Variants of an antibody Fv against CueR

An arginine projecting from a helix of the bacterial HTH-type transcriptional regulator CueR marked the binding site, where it met an aspartate and a leucine of the starting antibody Fv. All structures and outcomes here were computed rather than measured, and real binding may differ.

Target sequence: MNISEVAKVTDLSVKTIRYYEEIGLVTPHRSSNGYRSFDKRETHKLQFLASARALGFSIENCRSLLALWVDRSRASADVKQIAQDHLTEIEEKIISLRDMQMTLQNLVRACAGDARPDCPILQGLSK

Starting Fv: VH: QVQLVQSGAEVKKPGASVKVSCKASGYTVTNHNINWVRQAPGQGLEWMGWINLYDGTADYAQKVQGRVTMTADTSTSTAYMDLRSLRSDDTAVYYCARPGSEENAGALAVWGQGTTVTVSS VL: DIVMTQTPLSLSVTPGQPASISCKSSQSLVDSEGDNLLYWYLQKPGQPPQLLIYEASNRFSGVPDRFSGSGSGTDFTLKISRVEAEDVGIYYCMQSYGAEKTFGQGTKVEIK

Co-folded model of the target and the binder:
């Protein structure tokens, strides 16, 4: 597959796929003109990476998961630990997002939403 | 802080070989390819190739194909460039460099300090 | 290989005056999404190269706004609106479109 075809089937941008090549996550075949060709193996790697990124895994975690996925010796305990650490990070983000939500709700509730010049939303953001 | 620190200057005779090291810190070395670029005295920059630290494969510039081997030791976070059958026109400063973030992908964003290799009889 | 040609090869500039450097590629550097895979570096005396501009026109973090890049396809320009003493060095364009990264010959910028 060429890079445009792979981008469509993986739902990744061409720029993201080039980035993955530049950092060594994938290795397409290259022509002298710079065209990329992705075989079945490299396409499967990109599909794996797209799925892991959609779950919020960092590039560093994706590299570890991909290495474990391609390693025939398998280490399912290692994969579980990476996923559990990521769940903890997600829980912390949920708490942070809920705090942001409550703060903004209070500012919106305090703002009259009319022609008056003093609005708590703008004053809270200007701090 | 992301850093690439290279080995010291080398003086070699024609026909010998040289191995330049590039130690990475501030990131996991397997997360990025390492590129090698050289610069002869008073000359421009010449890309020599890169090594994929994820699977250990390397891609070499055609001009140096057959004389260069790029390797890595992930336990020490160190990449190596080995150049054989040295000639006087291999006299240069040798740089390692690493790609940038996704936003500036394709760039060589982090550079080592350079290693001077002098080939003279 | 994609050949990169810089002009001029040398510039002598009065401090505070503008400078302009041209880079031409032997083939188009535009990818299928419209991005130009062209990069500018400055190598100050005694230092490794440092990234200035990525994808033809985007300033890298910490690069002063007196530096700007423009162009598309095969023709690219780096401009310095007011040259300062710290801008002395050799400027290189580089392409990352092809299988091998290749650089222009360099443009030496000096203060006169």
């Amino acid at each position: 597959m060429n890079i445009s075809e792979v981008a469509k089937v993986t739902d990744l941008s061409v720029k993201t796929i080039r980035y993955y090549e530049e950092i060594g996550l994938v290795t397409p075949h290259r022509s002298s003109n710079g065209y990329r060709s992705f075989d079945k193996r490299e396409t499967h790697k990109l599909q794996f990476l797209a799925s892991a990124r959609a779950l919020g895994f960092s590039i560093e975690n994706c590299r570890s998961l991909l290495a474990l996925w391609v390693d025939r010796s398998r280490a399912s305990a290692d994969v579980k630990q990476i996923a559990q650490d990521h769940l903890t990070e997600i829980e912390e983000k949920i708490i942070s997002l809920r705090d942001m939500q409550m703060t903004l709700q209070n500012l919106v509730r305090a703002c009259a939403g009319d022609a008056r010049p003093d609005c708590p939303i703008l004053q809270g953001l200007s701090k | 802080q992301v850093q690439l620190v290279q080995s010291g200057a080398e003086v070699k005779k024609p026909g010998a070989s040289v191995k330049v090291s590039c130690k990475a810190s501030g990131y996991t070395v397997t997360n990025h390819n390492i590129n090698w670029v050289r610069q002869a005295p008073g000359q421009g920059l010449e890309w020599m190739g890169w090594i994929n630290l994820y699977d250990g494969t390397a891609d070499y510039a055609q001009k140096v194909q057959g004389r260069v081997t790029m390797t890595a030791d992930t336990s020490t976070s160190t990449a190596y460039m080995d150049l054989r059958s040295l000639r006087s026109d291999d006299t240069a400063v040798y740089y390692c460099a690493r790609p940038g973030s996704e936003e500036n992908a394709g760039a060589l964003a982090v550079w080592g300090q350079g290693t001077t290799v002098t080939v003279s009889s | 290989d994609i050949v990169m040609t810089q002009t001029p090869l040398s510039l002598s500039v009065t401090p505070g005056q503008p400078a302009s450097i041209s880079c031409k590629s032997s083939q188009s550097l535009v990818d299928s999404e419209g991005d130009n895979l062209l990069y500018w570096y400055l190598q100050k005396p005694g230092q490794p190269p440092q990234l200035l501009i990525y994808e033809a026109s985007n300033r890298f973090s910490g690069v002063p706004d007196r530096f700007s890049g423009s162009g598309s396809g095969t023709d690219f320009t780096l401009k310095i609106s007011r040259v300062e003493a710290e801008d002395v060095g050799i400027y290189y364009c580089m392409q990352s479109y092809g299988a091998e990264k290749t650089f222009g010959q360099g443009t030496k910028v000096e203060i006169k």

Binder residues are labelled heavy or light, and unlabelled residues belong to CueR. Numbering is sequential along each chain. The parent is the best design at the time.

1. Heavy N33R replaced a CDR-H1 asparagine that hydrogen-bonded to the backbone of E21 and G24 and lay against E22. The mutant's predicted grip neither tightened nor loosened, so the starting Fv remained the parent. Arginine bonded to the backbone of E21 and E22 but formed no salt bridge, which may explain why its charge added nothing.

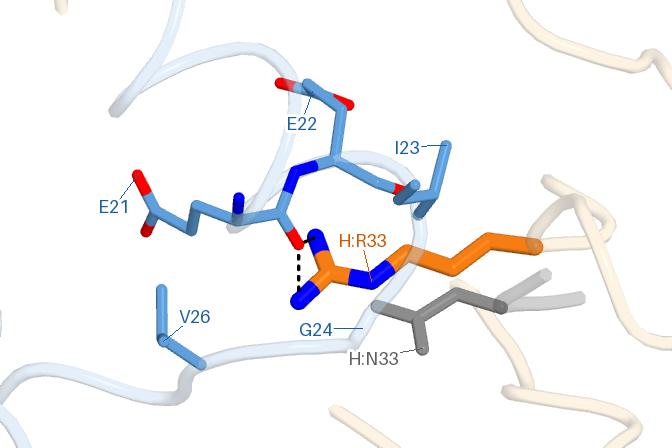
Heavy N33R near E21, E22 and G24, with the old side chain gray, the new one orange and target residues blue. The close-ups each come from a single predicted structure, whose polar contacts are dashed; only those that persist from model to model count as bonds in the text.

2. Heavy N52P removed a CDR-H2 side chain that rested on G24 and bonded to its backbone. Computed binding strength seemed level with the parent, which was kept. Proline made no lasting contact, while heavy G106 gained a backbone bond to E22. The G24 contact appeared dispensable.

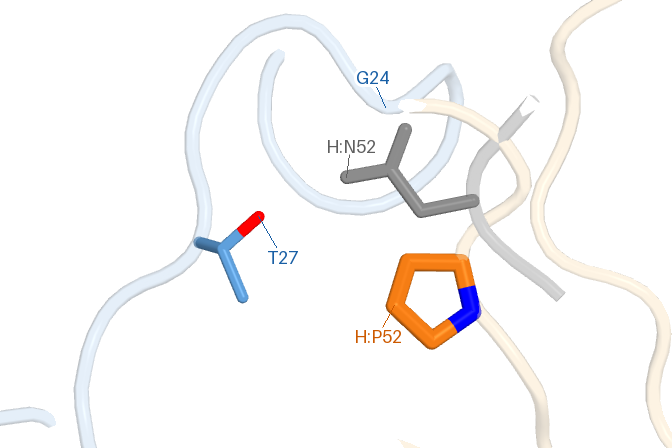
Heavy N52P with G24 and T27.

3. Heavy T28R/light D31Y changed a CDR-H1 threonine hydrogen-bonded to E60 and a CDR-L1 aspartate salt-bridged to R18. The modelled interaction was preserved, and neither substitution was carried forward. The arginine paired with E60, and the tyrosine lay against I3, V14, R18 and R36. Gains may have offset the lost R18 bridge, but the two effects could not be separated.

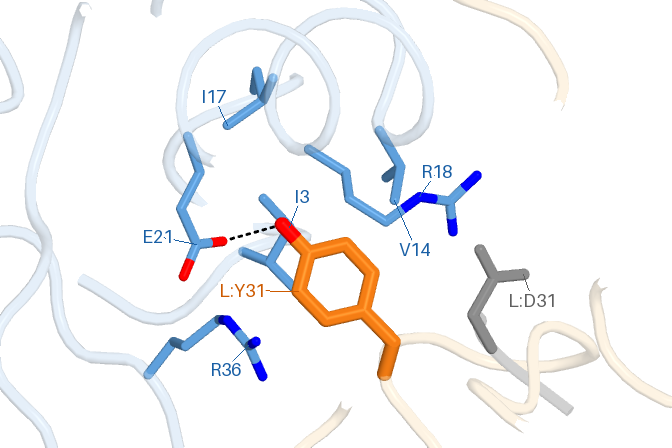
Light D31Y among I3, V14, R18 and R36.

4. Light Y97E replaced a CDR-L3 tyrosine that only grazed R30 and G34. It improved predicted binding, and this mutant became the parent. Glutamate made only marginal contact with R30 and R36, so the gain may have come from longer-range attraction to those arginines.

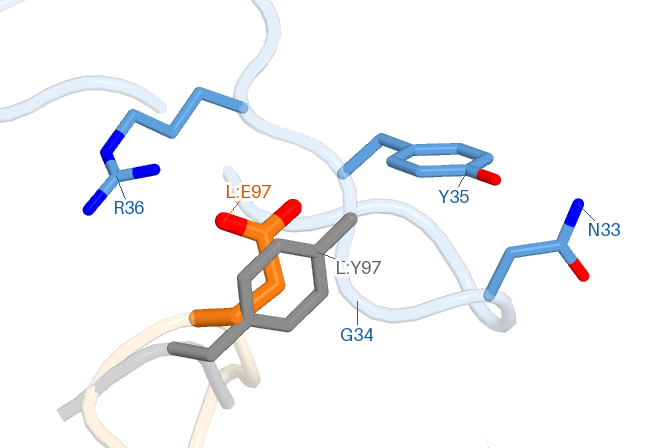
Light Y97E beside G34, Y35 and R36.

5. Heavy E103G stripped the side chain from a CDR-H3 residue whose backbone bonded to K15. The substitution greatly reduced expected affinity and was dropped. The complex could not be placed reliably, leaving its contacts unknown. Glycine may have loosened the loop, and it removed a negative charge near the lysine.

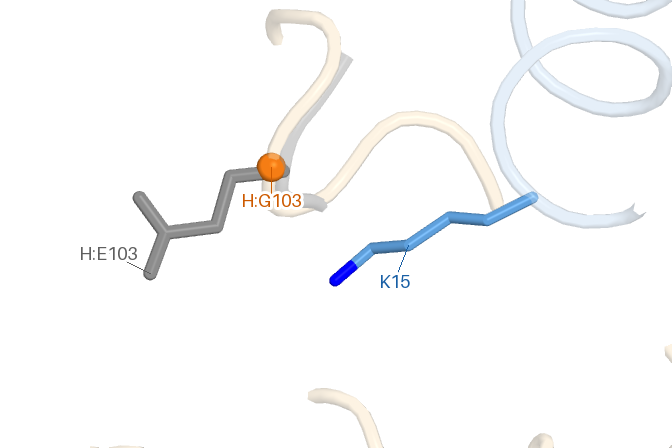
Heavy E103G with K15.

6. Light E33M altered a CDR-L1 glutamate that sat against S13 and V14 and bonded to the V14 backbone. The predicted grip loosened sharply, and the parent stood. No dependable binding geometry emerged. A carboxylate can accept hydrogen bonds from exposed amides at the start of a helix, a role methionine would fill poorly.

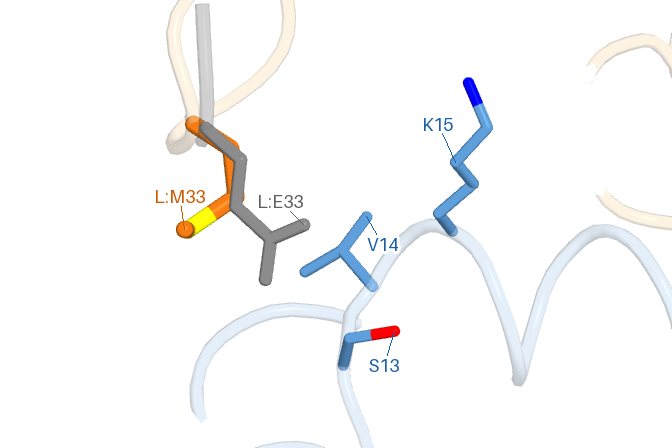
Light E33M beside S13, V14 and K15.

7. Heavy W50Y/light E33R changed the same glutamate at V14, along with a CDR-H2 tryptophan that had no stable contact in this parent. Computed binding strength seemed far lower, and the pair was discarded. The binding mode was uncertain. Charge reversal near K15 was a plausible cause, though heavy W50Y was never tested alone.

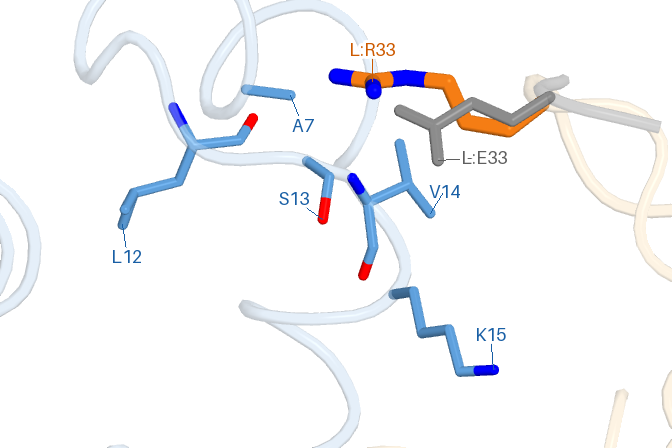
Light E33R laid onto the earlier design's pose, near S13, V14 and K15.

8. Heavy G106R put arginine in place of a CDR-H3 glycine that brushed E22. The modelled interaction was severely weakened, so glycine stayed. No trustworthy arrangement of the complex resulted. Despite the nearby acid, the loop probably lacked room for arginine or needed glycine's backbone freedom.

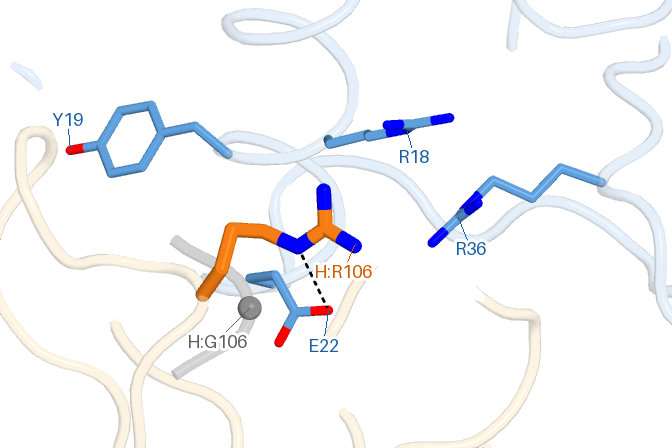
Heavy G106R with R18, Y19, E22 and R36.

9. Light A99I enlarged a CDR-L3 alanine resting on R30. It improved predicted binding and joined light Y97E in the parent. Isoleucine reached both R30 and R36 and formed a main-chain bond with G34, while heavy D59 gained a salt bridge to R30. The larger side chain likely fitted the aliphatic stems of the arginines, steadying the loop against the target's strands.

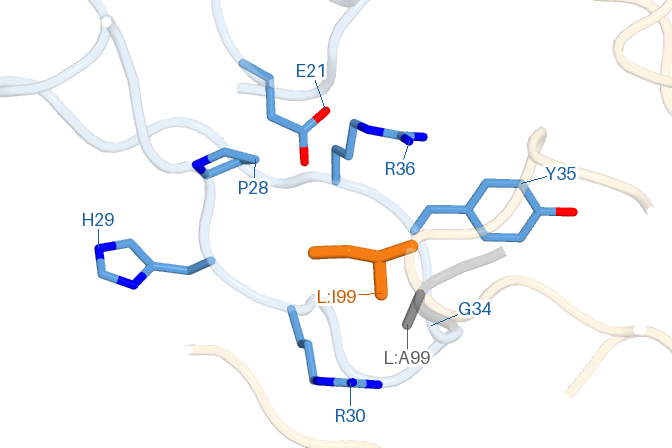
Light A99I among R30, G34, Y35 and R36.

10. Heavy V29S changed a CDR-H1 valine with no persistent target contact. The substitution was neutral for expected affinity and was not kept. Serine only skimmed E60 and R63, and heavy N31 lost a hydrogen bond to R63, suggesting that this edge contributed little.

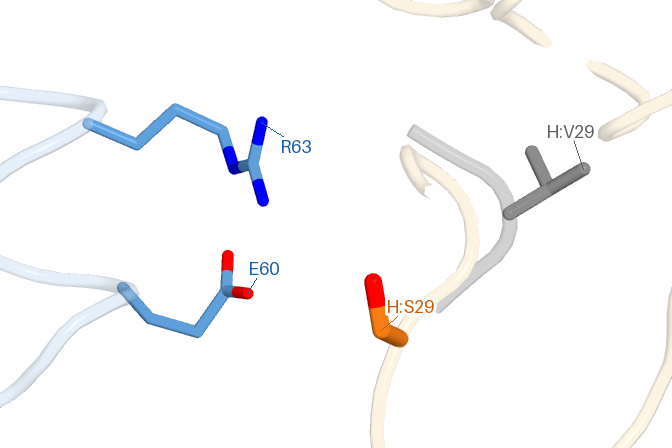
Heavy V29S near E60 and R63, with the old binder laid onto the new pose.

11. Heavy S101N replaced a CDR-H3 serine in faint contact with Y19. The predicted grip loosened, and serine was retained. Asparagine touched Y19 just as faintly, so the contacts did not explain the loss.

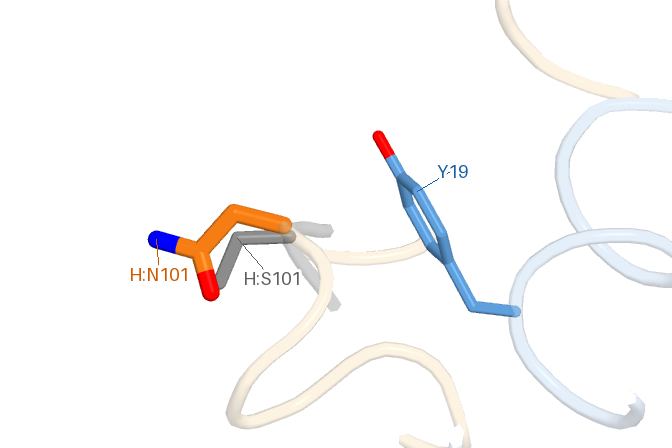
Heavy S101N beside Y19.

12. Heavy T30W added bulk where a CDR-H1 threonine grazed I23 and R63. Computed binding strength seemed level with the parent, which stayed in place. Tryptophan found no steady partner on CueR, so its large ring presumably buried little target surface.

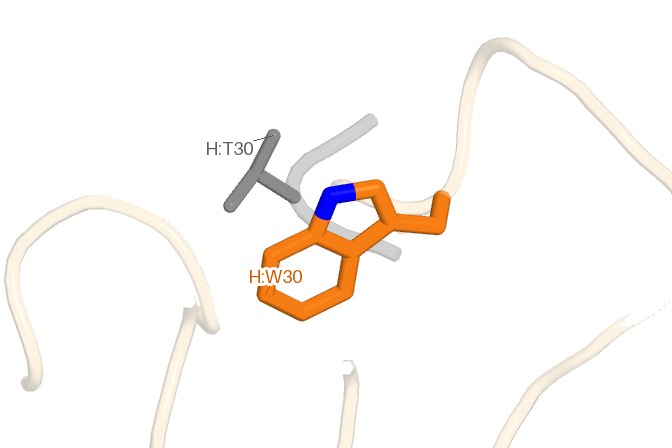
Heavy T30W, with the old binder laid onto the new pose and no target residue close enough to draw.

13. Heavy N31W/N33K replaced two CDR-H1 asparagines, the first hydrogen-bonded to R63 and the second to the backbone of E21 and E22. The modelled interaction was greatly weakened, and both substitutions were dropped. Tryptophan lay on R63 without the hydrogen bonds, and lysine formed a salt bridge with E21. Heavy G106 lost its bond to E22, and light I99 its contact with R36. These losses may have outweighed the new bridge, though neither substitution could be blamed alone.

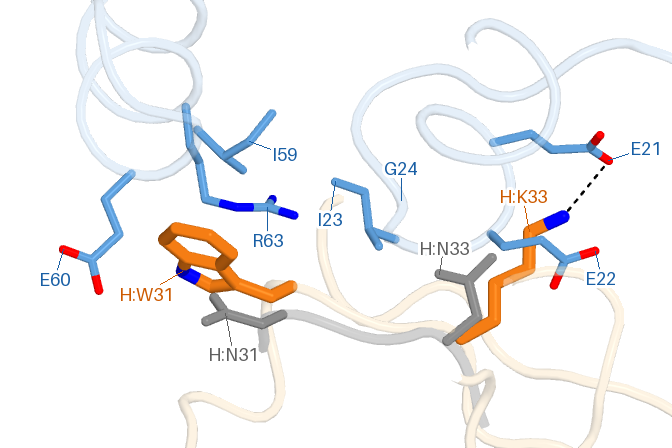
Heavy N31W/N33K with E21, E22, E60 and R63.

14. Heavy N33L/light G98I changed the asparagine at E21 and E22 again, together with a CDR-L3 glycine that scarcely reached G34 and R36. The pair improved predicted binding, giving a new parent. Leucine lay against E21 and E22 and kept the main-chain bond to E22, while isoleucine covered G34 and Y35. Added nonpolar contact at either position, or both, probably supplied the gain.

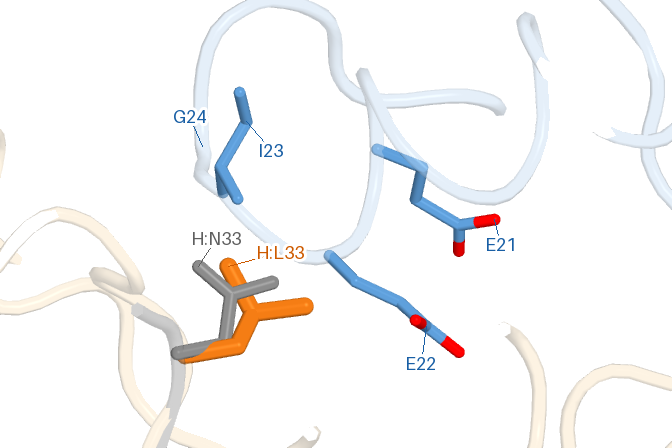
Heavy N33L beside E21, E22, I23 and G24.

15. Light E97F/I98S replaced the glutamate, which now rested on Y35 with its backbone bonded to R36, and the isoleucine over G34 and Y35. The substitutions reduced expected affinity and were not kept. Phenylalanine held the glutamate's contacts, but serine only brushed G34 and R36. Lost packing, lost negative charge or both could account for the decline.

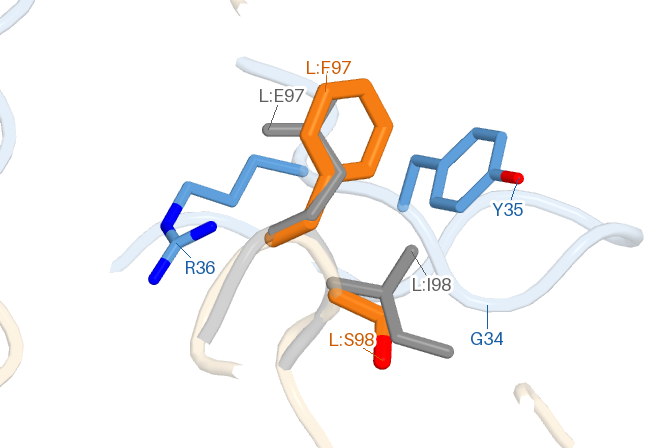
Light E97F/I98S with G34, Y35 and R36.

16. Light D31Y, this time alone, removed the aspartate paired with R18. The predicted grip loosened greatly, and the parent was retained. Tyrosine touched I3, V14, R18 and R36 and bonded to the backbone of V14 and R18, but the Fv shifted. Heavy L33 lost its bond to E22, heavy W50 its contact with T27, and heavy D59 its bridge to R30. The tolerance seen in mutant 3 may have reflected compensation by heavy T28R, or an earlier interface that accommodated the ring more easily.

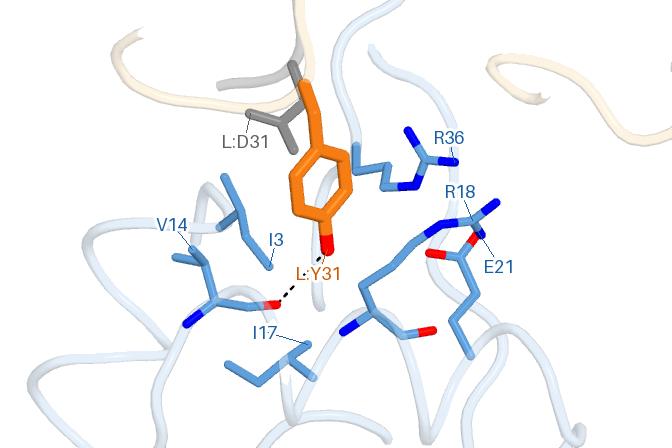
Light D31Y near I3, V14, R18 and R36, with the old binder laid onto the new pose.

17. Heavy T30I changed a threonine that had no stable target contact in this parent. Computed binding strength seemed unchanged, and the substitution was left out. Isoleucine just reached R63, which, like mutant 12, suggested a permissive position at the rim.

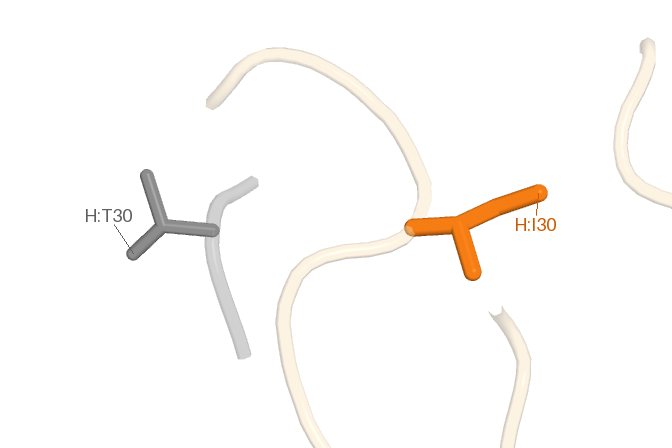
Heavy T30I, with the old binder laid onto the new pose and no target residue near enough to show.

The best design was mutant 14, carrying heavy N33L and light Y97E/G98I/A99I. Its predicted binding was far better than that of the starting Fv, and its interface was modelled with moderate confidence.

Final Fv: VH: QVQLVQSGAEVKKPGASVKVSCKASGYTVTNHLINWVRQAPGQGLEWMGWINLYDGTADYAQKVQGRVTMTADTSTSTAYMDLRSLRSDDTAVYYCARPGSEENAGALAVWGQGTTVTVSS VL: DIVMTQTPLSLSVTPGQPASISCKSSQSLVDSEGDNLLYWYLQKPGQPPQLLIYEASNRFSGVPDRFSGSGSGTDFTLKISRVEAEDVGIYYCMQSEIIEKTFGQGTKVEIK

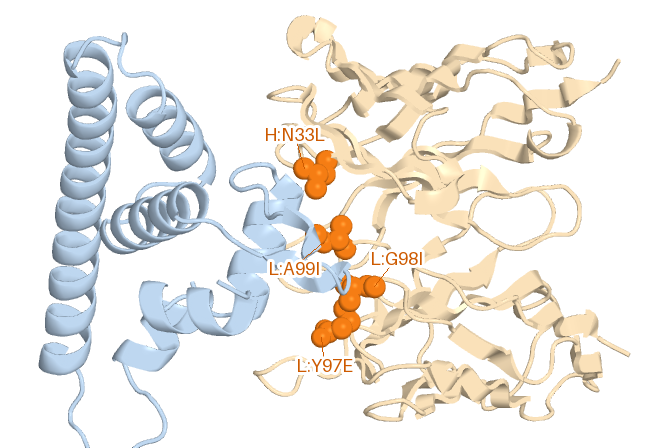
The final complex, with CueR pale blue, the Fv pale orange and side chains that differ from the start as orange spheres.

Against the CueR strands bearing R30, G34, Y35 and R36, the predictions favored a CDR-L3 that combined negative charge with branched nonpolar side chains: light E97, light I98 and light I99. Of these, only the glutamate and light I99 were tested singly. Heavy D59 and light E100 added salt bridges to R30.

Along the helix from V14 to I23, the predictions favored keeping the acidic residues light E33 at V14, light D31 at R18 and heavy E103 at K15. They also preferred small CDR-H3 residues, with heavy S101 near Y19 and heavy G106 at E22. Heavy L33 fitted against E21 and E22, although its benefit was seen only in a pair.

The changes to avoid were removing those acids and enlarging those small residues. No mutant that placed a positive charge near E21 or E22 improved predicted binding, and substitutions at heavy positions 28 to 30 brought no evident gain. New contacts were a poor guide when they came at the cost of established ones elsewhere.